The starting design was a 64-residue minibinder of three helices, modelled against the ribosome association toxin RatA from a Deltaproteobacteria bacterium.

Target sequence: MLGTPGAWTPAASAEVLDDPWQIVSTRSRGGVEMSVYVEAQKKPGRPAFRIETSLEASPPAAAATLMEAMLESKEAMAGERRRLIERTDREALVHTYVDLPLMFSDREVAIRVRHTDDLATGTHRIDWVDENEALPPVGDGVLRLATEGYWEFRPSGGRSSATYVTRAEVGGSLPDALSDRLMRTQAVDTVKRLQRLLEERGRTHVAGPPPRALATSEHDNE

Starting binder sequence: MTEEEREELIDEMAEALSKIASLLSLPGDEDNSDFKKKKVKEIKELLKSNPDFSSFLSKLEKEE

Co-folded model of the target and the binder:
């Protein structure tokens, strides 16, 4: 009696929601694991990528290091530059431009970057969104990116559990599959770069709280 | 298109795509030339796996 469809009708009516993220890869490099996800739901534009990882720095150290790096001027080299346009205590406007070979339109973007923290949780967040309207009118042969994303750093044993989400529209006639792979690769490289910056700048956790001492003496040894 | 012309095109595209990706990267990688060369090589592999390479290239030519 396979003709009793009602037996599986409840399952069909109950399942509507899809997971907003789809796992793409899990990798380990330098002893650090990354879980890489792509946006599963179809939306206008290209999908976002999300990376879950851990960092060998506290949330405030990771956020400060990231903010420093995002605001640093890039010296012109092979037609690439980055300039800080505006800076306040918690925000910045950064302009990046790349000069491309004659067969390709040049690319540029202005991003507004903001740092916030949540004292209740110890969470630090760096987010950005493109703000190309802050630039002069676009020049001939230049395309502007649309981009947005964030980092979130959460306390984890004196170190950080980190989420990185990024999305971009790079313009031009780039095939969707190639654009998505370029963005996935760039997201992974960005996480590796932050890990390297934390080490280079001496921001890595040297020693965590002793696990046993922390667990046994907090309340008794006032 | 000759094999030589195709390889030259792939090289130019890989360098352009690497520069576009650099707009989204963290600065401070300029002292790591091996890392940059590896990135361009990875993009070349992505381009070579694209079956519509010639069509894609025509769309990347400068247009407003």
């Amino acid at each position: 009696m396979l003709g009793t469809p009602g037996a599986w009708t409840p399952a069909a009516s109950a399942e509507v929601l899809d997971d907003p993220w789809q796992i793409v890869s899990t990798r380990s490099r330098g002893g650090v694991e990354m879980s890489v996800y792509v946006e599963a739901q179809k939306k206008p534009g290209r999908p976002a990528f999300r990376i879950e990882t851990s960092l060998e720095a506290s949330p405030p150290a990771a956020a400060a290091t990231l903010m420093e790096a995002m605001l640093e001027s890039k010296e012109a080299m092979a037609g690439e530059r980055r300039r800080l346009i505006e800076r306040t205590d918690r925000e910045a406007l950064v302009h990046t431009y790349v000069d491309l070979p004659l067969m390709f339109s040049d690319r540029e973007v202005a991003i507004r970057v903001r740092h916030t923290d949540d004292l209740a949780t110890g969470t630090h967040r760096i987010d950005w969104v493109d703000e190309n309207e802050a630039l002069p009118p676009v020049g001939d042969g230049v395309l502007r990116l649309a981009t947005e994303g964030y980092w979130e750093f959460r306390p984890s044993g004196g170190r950080s559990s980190a989420t990185y989400v990024t999305r971009a529209e790079v313009g031009g006639s780039l095939p969707d599959a190639l654009s998505d792979r370029l963005m996935r690769t760039q997201a992974v490289d960005t996480v590796k770069r932050l890990q390297r910056l934390l080490e280079e700048r001496g921001r890595t956790h040297v020693a965590g709280p002793p696990p046993r001492a922390l667990a046994t003496s907090e309340h008794d040894n006032e | 298109m000759t094999e030589e012309e195709r390889e030259e095109l792939i090289d130019e595209m890989a360098e352009a795509l690497s520069k576009i990706a650099s707009l989204l990267s963290l600065p401070g990688d300029e002292d790591n030339s091996d890392f940059k060369k590896k990135k361009v090589k990875e993009i070349k592999e992505l381009l070579k796996s694209n079956p519509d390479f010639s069509s894609f290239l025509s769309k990347l030519e400068k247009e407003e």

The binder's first helix lay against the target's strands and loops, with binder residues Ile20, Leu23 and Leu24 among largely hydrophobic side chains. The following loop and second helix met a helical face rich in arginine, while the third helix touched loops around the target's Phe104 and Pro175. All structures and binding effects described here were computed, and none was measured in a laboratory. Each mutant was compared with the parent sequence, meaning the best binder up to that point.

Changing Lys62 to Glu left predicted binding essentially unchanged. Neither side chain made steady contact with the target from this site in the third helix, which probably explains the indifference to charge reversal. The parent sequence was kept.

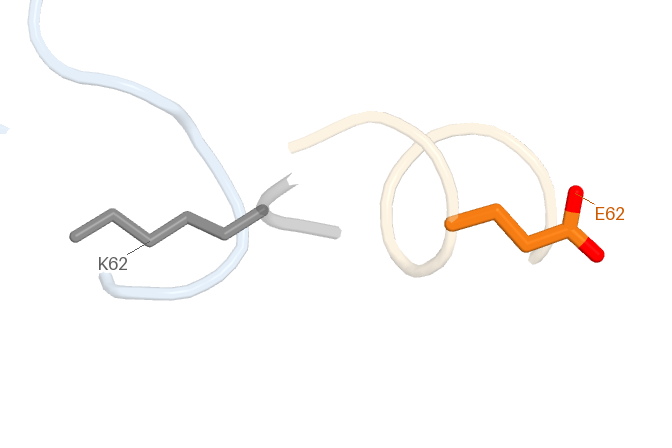
Lys62 to Glu, with the old binder overlaid on the new pose, the old side chain gray and the new one orange; target residues, blue in these close-ups, are too distant to appear. Dashes in these pictures mark polar contacts in a single prediction; only those that persist from model to model count as bonds in the text.

Leu24 to Ile, paired with Leu47 to Val, was predicted to be tolerated but gave no reason to replace the parent sequence. In the first helix, Ile24 kept leucine's contacts with the target's Thr147, Ala168 and Met183, though not Leu145. In the second, Val47 still reached the target's Leu178. These similar aliphatic side chains apparently did much the same job.

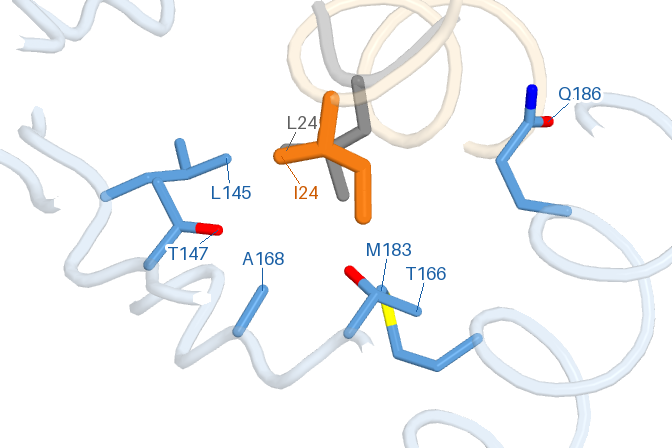
Leu24 to Ile beside the target's Leu145, Thr147, Ala168 and Met183.

With Asn32 to Glu and Lys59 to His, predicted binding stayed about level, and neither was retained. Position 32, in the second helix, went from no steady contact to a salt bridge with the target's Arg196. However, the binder's Asp29 lost its own bridge to that arginine, so one ion pair may simply have replaced another. His59, in the third helix, rested against the target's Ser173 as lysine had.

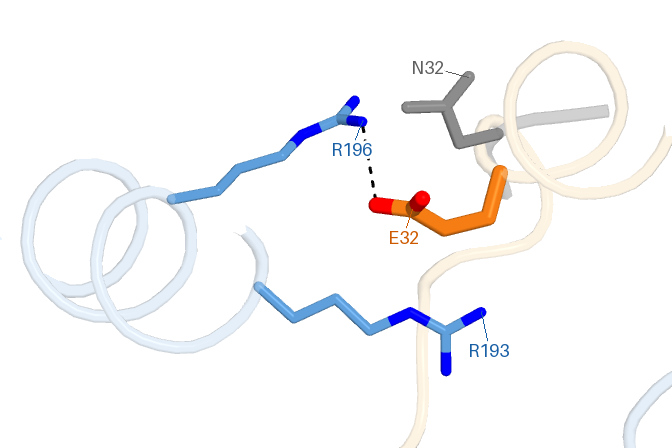
Asn32 to Glu with the target's Arg193 and Arg196.

The mutant carrying Leu26 to Ile and Lys38 to Arg was predicted to bind about as tightly as the parent sequence, which stayed in place. The loop residue Ile26 preserved packing against the target's Leu66, Thr190 and Leu194, and met Arg193 through a backbone hydrogen bond. In the second helix, Lys38 had been near the like charge of the target's Arg29, whereas Arg38 had no steady partner. Any relief of repulsion brought no evident net gain.

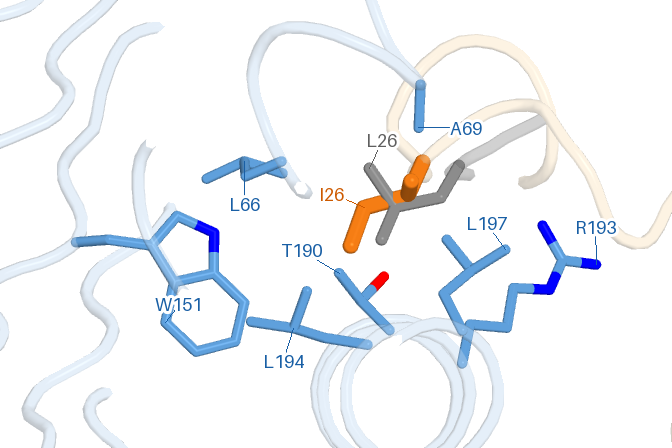
Leu26 to Ile among the target's Leu66, Thr190, Arg193 and Leu194.

Leu23 to Ala together with Asp29 to Ile improved predicted binding, and both entered the parent sequence. Leu23 had pressed from the first helix against the target's Thr96, Tyr97, Val98, Arg107 and Leu145, while alanine only grazed that area. In the loop, Ile29 gave up aspartate's salt bridges to the target's Arg193 and Arg196 but still packed against Arg193. The binder shifted, bringing its Phe35 against that arginine too. Less bulk at position 23 may have allowed a better overall fit, although the two mutations could not be judged separately.

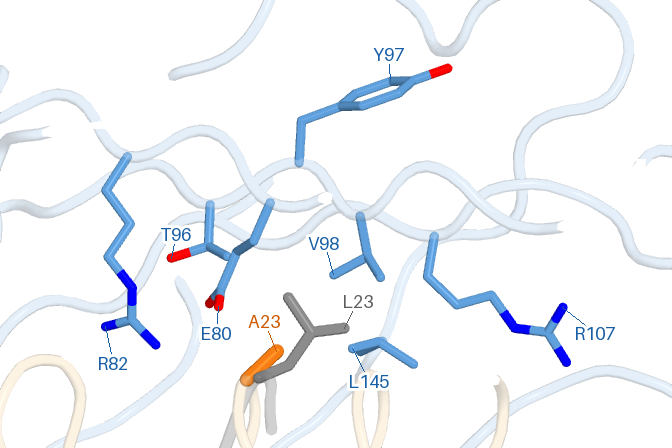
Leu23 to Ala with the target's Thr96, Tyr97, Val98, Arg107 and Leu145.

Met13 to Ile, in the first helix, made little difference to predicted binding and was set aside. Both residues lay against the target's Phe104, suggesting that either hydrophobic shape could cover the aromatic ring.

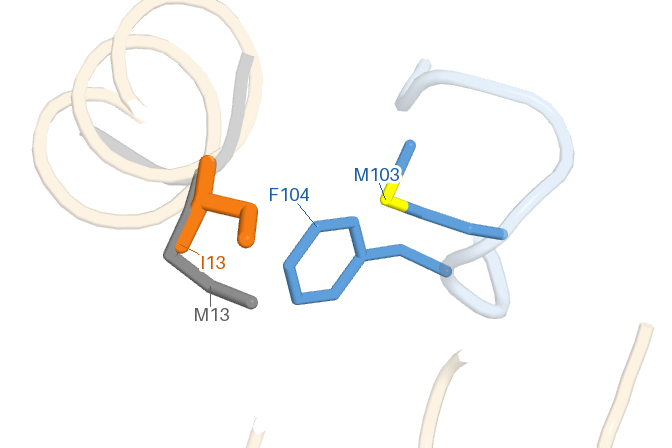
Met13 to Ile next to the target's Met103 and Phe104.

Combining Ser25 to Gln with Ile29 to Glu, both in the loop, reduced predicted binding, so the pair was dropped. Gln25 packed against the target's Gln186, which serine had only brushed, and the binder's Lys39 lost its hydrogen bond to that residue. Glu29 restored a salt bridge to the target's Arg193. Exposed ion pairs must compete with water and often contribute little, but either mutation could have caused the decline.

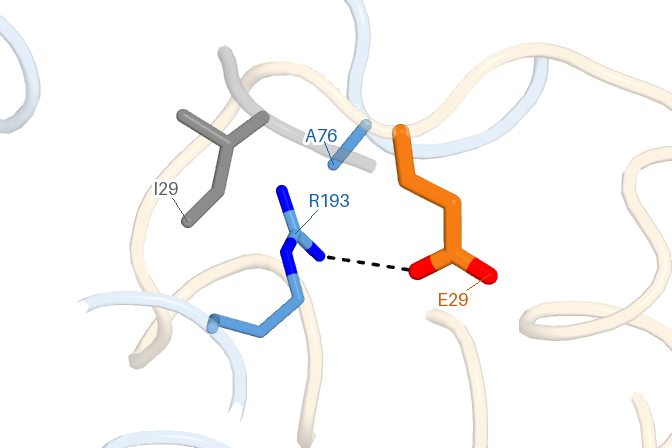
Ile29 to Glu near the target's Ala76 and Arg193, with the old binder overlaid on the new pose.

Lys19 to Trp was predicted to be damaging and was not kept. Lysine's flexible chain had extended from the first helix along the target's Val98 and Leu100. Tryptophan retained Val98 and reached Ala78 but lost Leu100, while contacts rearranged around the binder's Leu26. A broad, rigid ring seemed to suit this site less well than a slender chain.

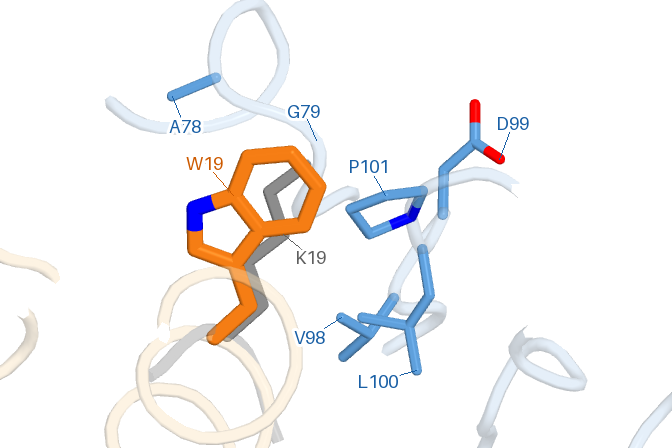
Lys19 to Trp with the target's Ala78, Val98 and Leu100.

The mutant with Ile20 to Pro and Glu42 to Asp was predicted to bind much more weakly and was discarded. Ile20 had nestled against the target's Leu100, Arg107 and Val170, and Glu42, in the second helix, had sat near the like charge of the target's Asp189. No reliable bound arrangement emerged for the mutant. Proline was the likelier cause, since it lacks the backbone amide hydrogen that a helix needs, but it was not tested alone.

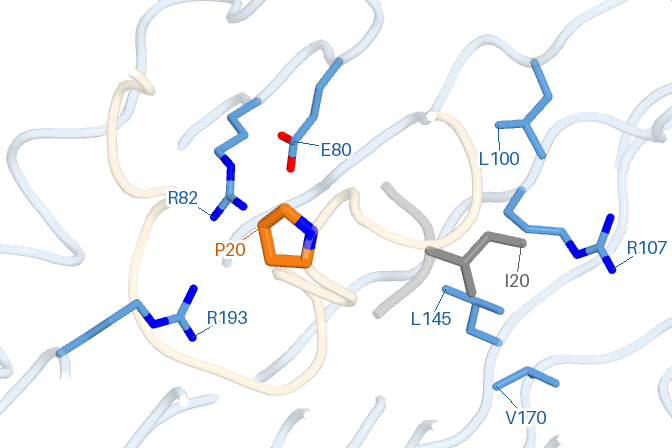
Ile20 to Pro, overlaid on the earlier design's pose, with target residues including Leu100, Arg107 and Val170.

Predicted binding fell with Leu24 to Trp and Gly28 to Val, leaving the parent sequence as it was. Trp24 still touched the target's Leu145, Ala168 and Val170 but lost Thr147 and Met183. Position 28 remained at the margin of the interface. Since isoleucine had been tolerated at position 24, tryptophan may have been too bulky, though valine could also have restricted a loop that relied on glycine's flexibility.

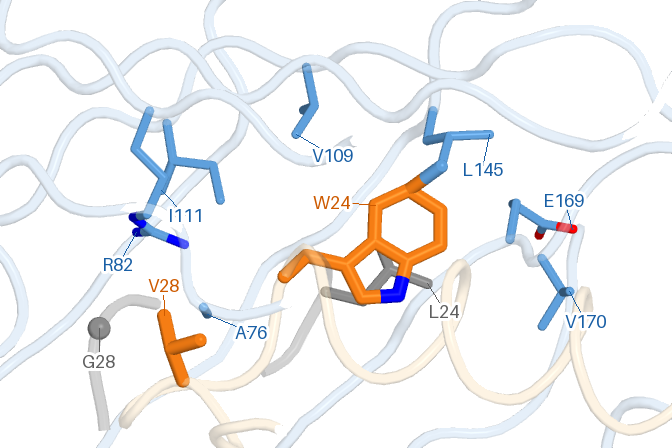
Leu24 to Trp and Gly28 to Val, with target residues including Arg82, Leu145 and Val170.

Pro27 to Asp was predicted to be neutral and was not adopted. This loop position exchanged packing on the target's Met70 for a hydrogen bond between their backbones and a salt bridge to the target's Arg193. Losses elsewhere, including the contact between the binder's Leu26 and the target's Leu66, may have offset these gains.

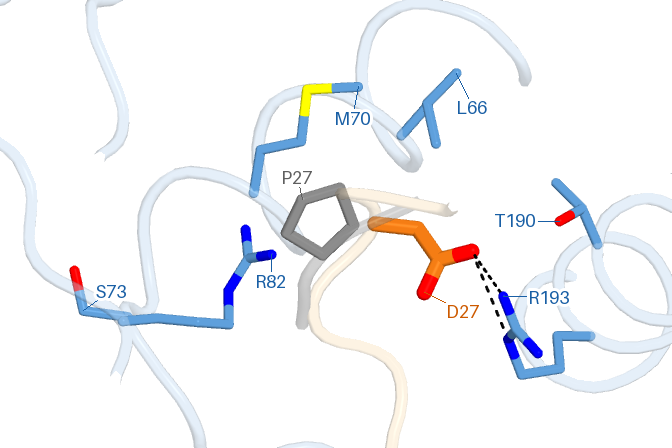
Pro27 to Asp with the target's Leu66, Met70 and Arg193.

Introducing Ile20 to Trp and Lys39 to Asn sharply reduced predicted binding, and neither went forward. Trp20 kept isoleucine's partners and also reached the target's Gly171 and Leu174. In the second helix, Asn39 hydrogen-bonded to the target's Asp189 in place of Gln186. Meanwhile, the binder's Ala21 and Leu24 lost packing on the target's Leu182 and Thr147, respectively. The large ring may have disturbed the seating of the first helix, although Asn39 could have contributed.

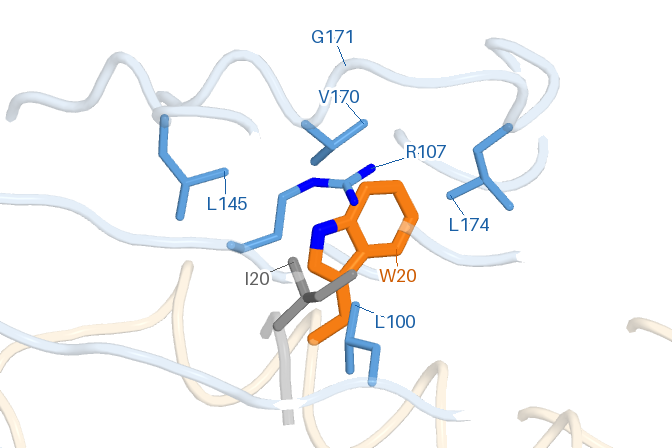
Ile20 to Trp among the target's Leu100, Arg107, Val170, Gly171 and Leu174.

The Asp34 to Glu mutant was predicted to bind more tightly and became the parent sequence. Neither residue made steady target contact from this site in the second helix, so direct contacts did not explain the result. Nearby, the binder's Asp31 and Lys36 gained salt bridges to the target's Arg82 and Glu80, respectively. Glutamate favors helices more than aspartate does and may have helped to position this segment.

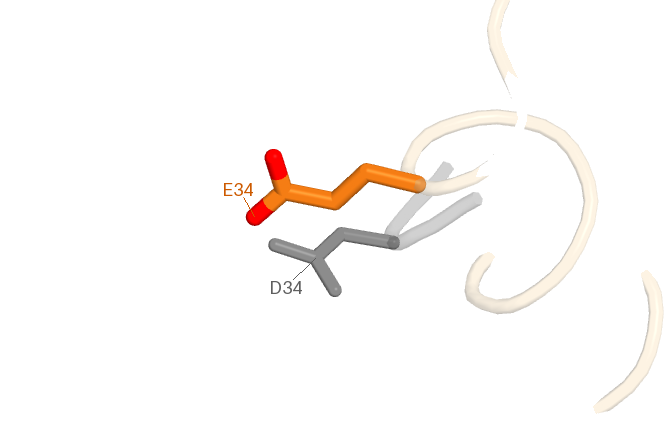
Asp34 to Glu, with no target residue near enough to be shown.

Lys39 to Met was predicted to be advantageous and was carried forward. Lysine had hydrogen-bonded to the target's Gln186, whereas methionine packed against Leu182 and Thr185. The binder shifted, and its Met13 and Leu17 gained contact with the target's Leu178. An uncharged, flexible side chain plausibly suited this partly hydrophobic helical face better, outweighing the lost hydrogen bond.

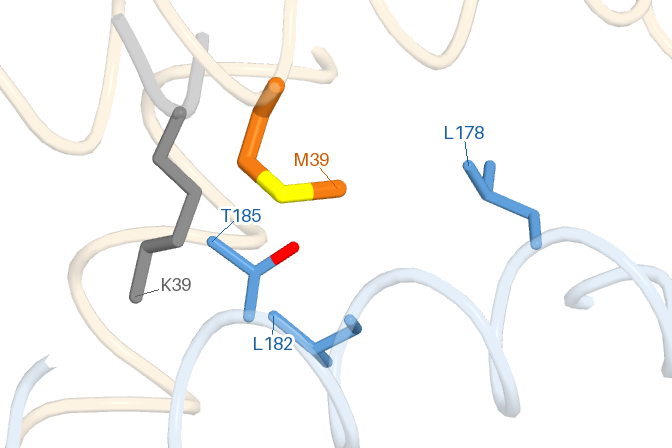
Lys39 to Met with the target's Leu178, Leu182 and Thr185, the old binder overlaid on the new pose.

Ser22 to Arg with Phe53 to Val improved predicted binding, and both were retained. In the first helix, Arg22 kept serine's contact with the target's Met77 and replaced its hydrogen bond to Glu80 with a salt bridge, while a backbone bond to Arg82 disappeared. In the third helix, Val53 still touched the target's Pro175 but no longer Leu178, and the binder's Phe56 gained contact with the target's Phe104. Either the charge pairing or the repacking could have supplied the benefit.

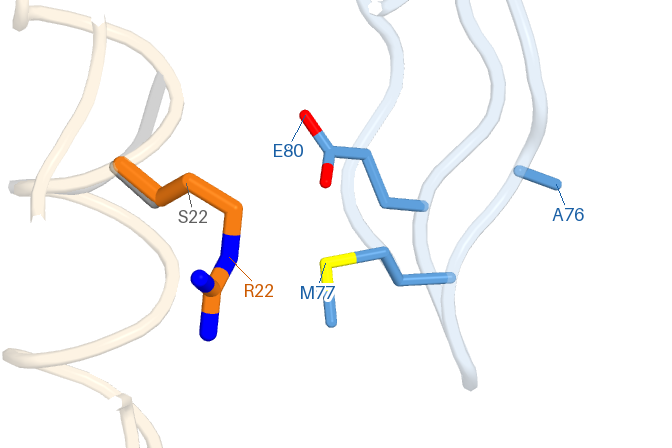
Ser22 to Arg beside the target's Ala76, Met77 and Glu80.

That mutant was the best design overall, predicted to bind far more tightly than the start through a confidently modelled interface. It carried Arg22, Ala23, Ile29, Glu34, Met39 and Val53.

Final binder sequence: MTEEEREELIDEMAEALSKIARALSLPGIEDNSEFKKKMVKEIKELLKSNPDVSSFLSKLEKEE

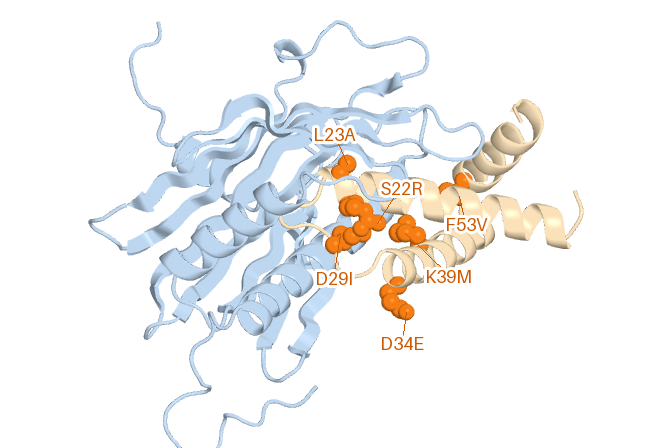
The final complex, with the target pale blue, the binder pale orange and the side chains that differ from the start as orange spheres.

Taken together, the predictions favored an intact first helix with medium-sized aliphatic residues at binder positions 20 and 24, facing the target's Leu100 and Val170 and its Leu145 and Met183, respectively. Leucine or isoleucine suited loop position 26. Hydrophobic residues at 13, 56 and 60 covered the target's Phe104, and methionine was preferred to lysine at 39, against its Leu182. Glutamate at 34 appeared to help indirectly. Alanine at 23 with isoleucine at 29, and arginine at 22 with valine at 53, were supported only as pairs.

The predictions argued against tryptophan at 19 and, less certainly because other mutations came with them, against tryptophan at 20 or 24 and proline at 20. Adding acidic residues to pair with the target's Arg193 or Arg196 brought no predicted gain in the mutants tried, suggesting that a well-fitting hydrophobic surface mattered more than extra salt bridges there.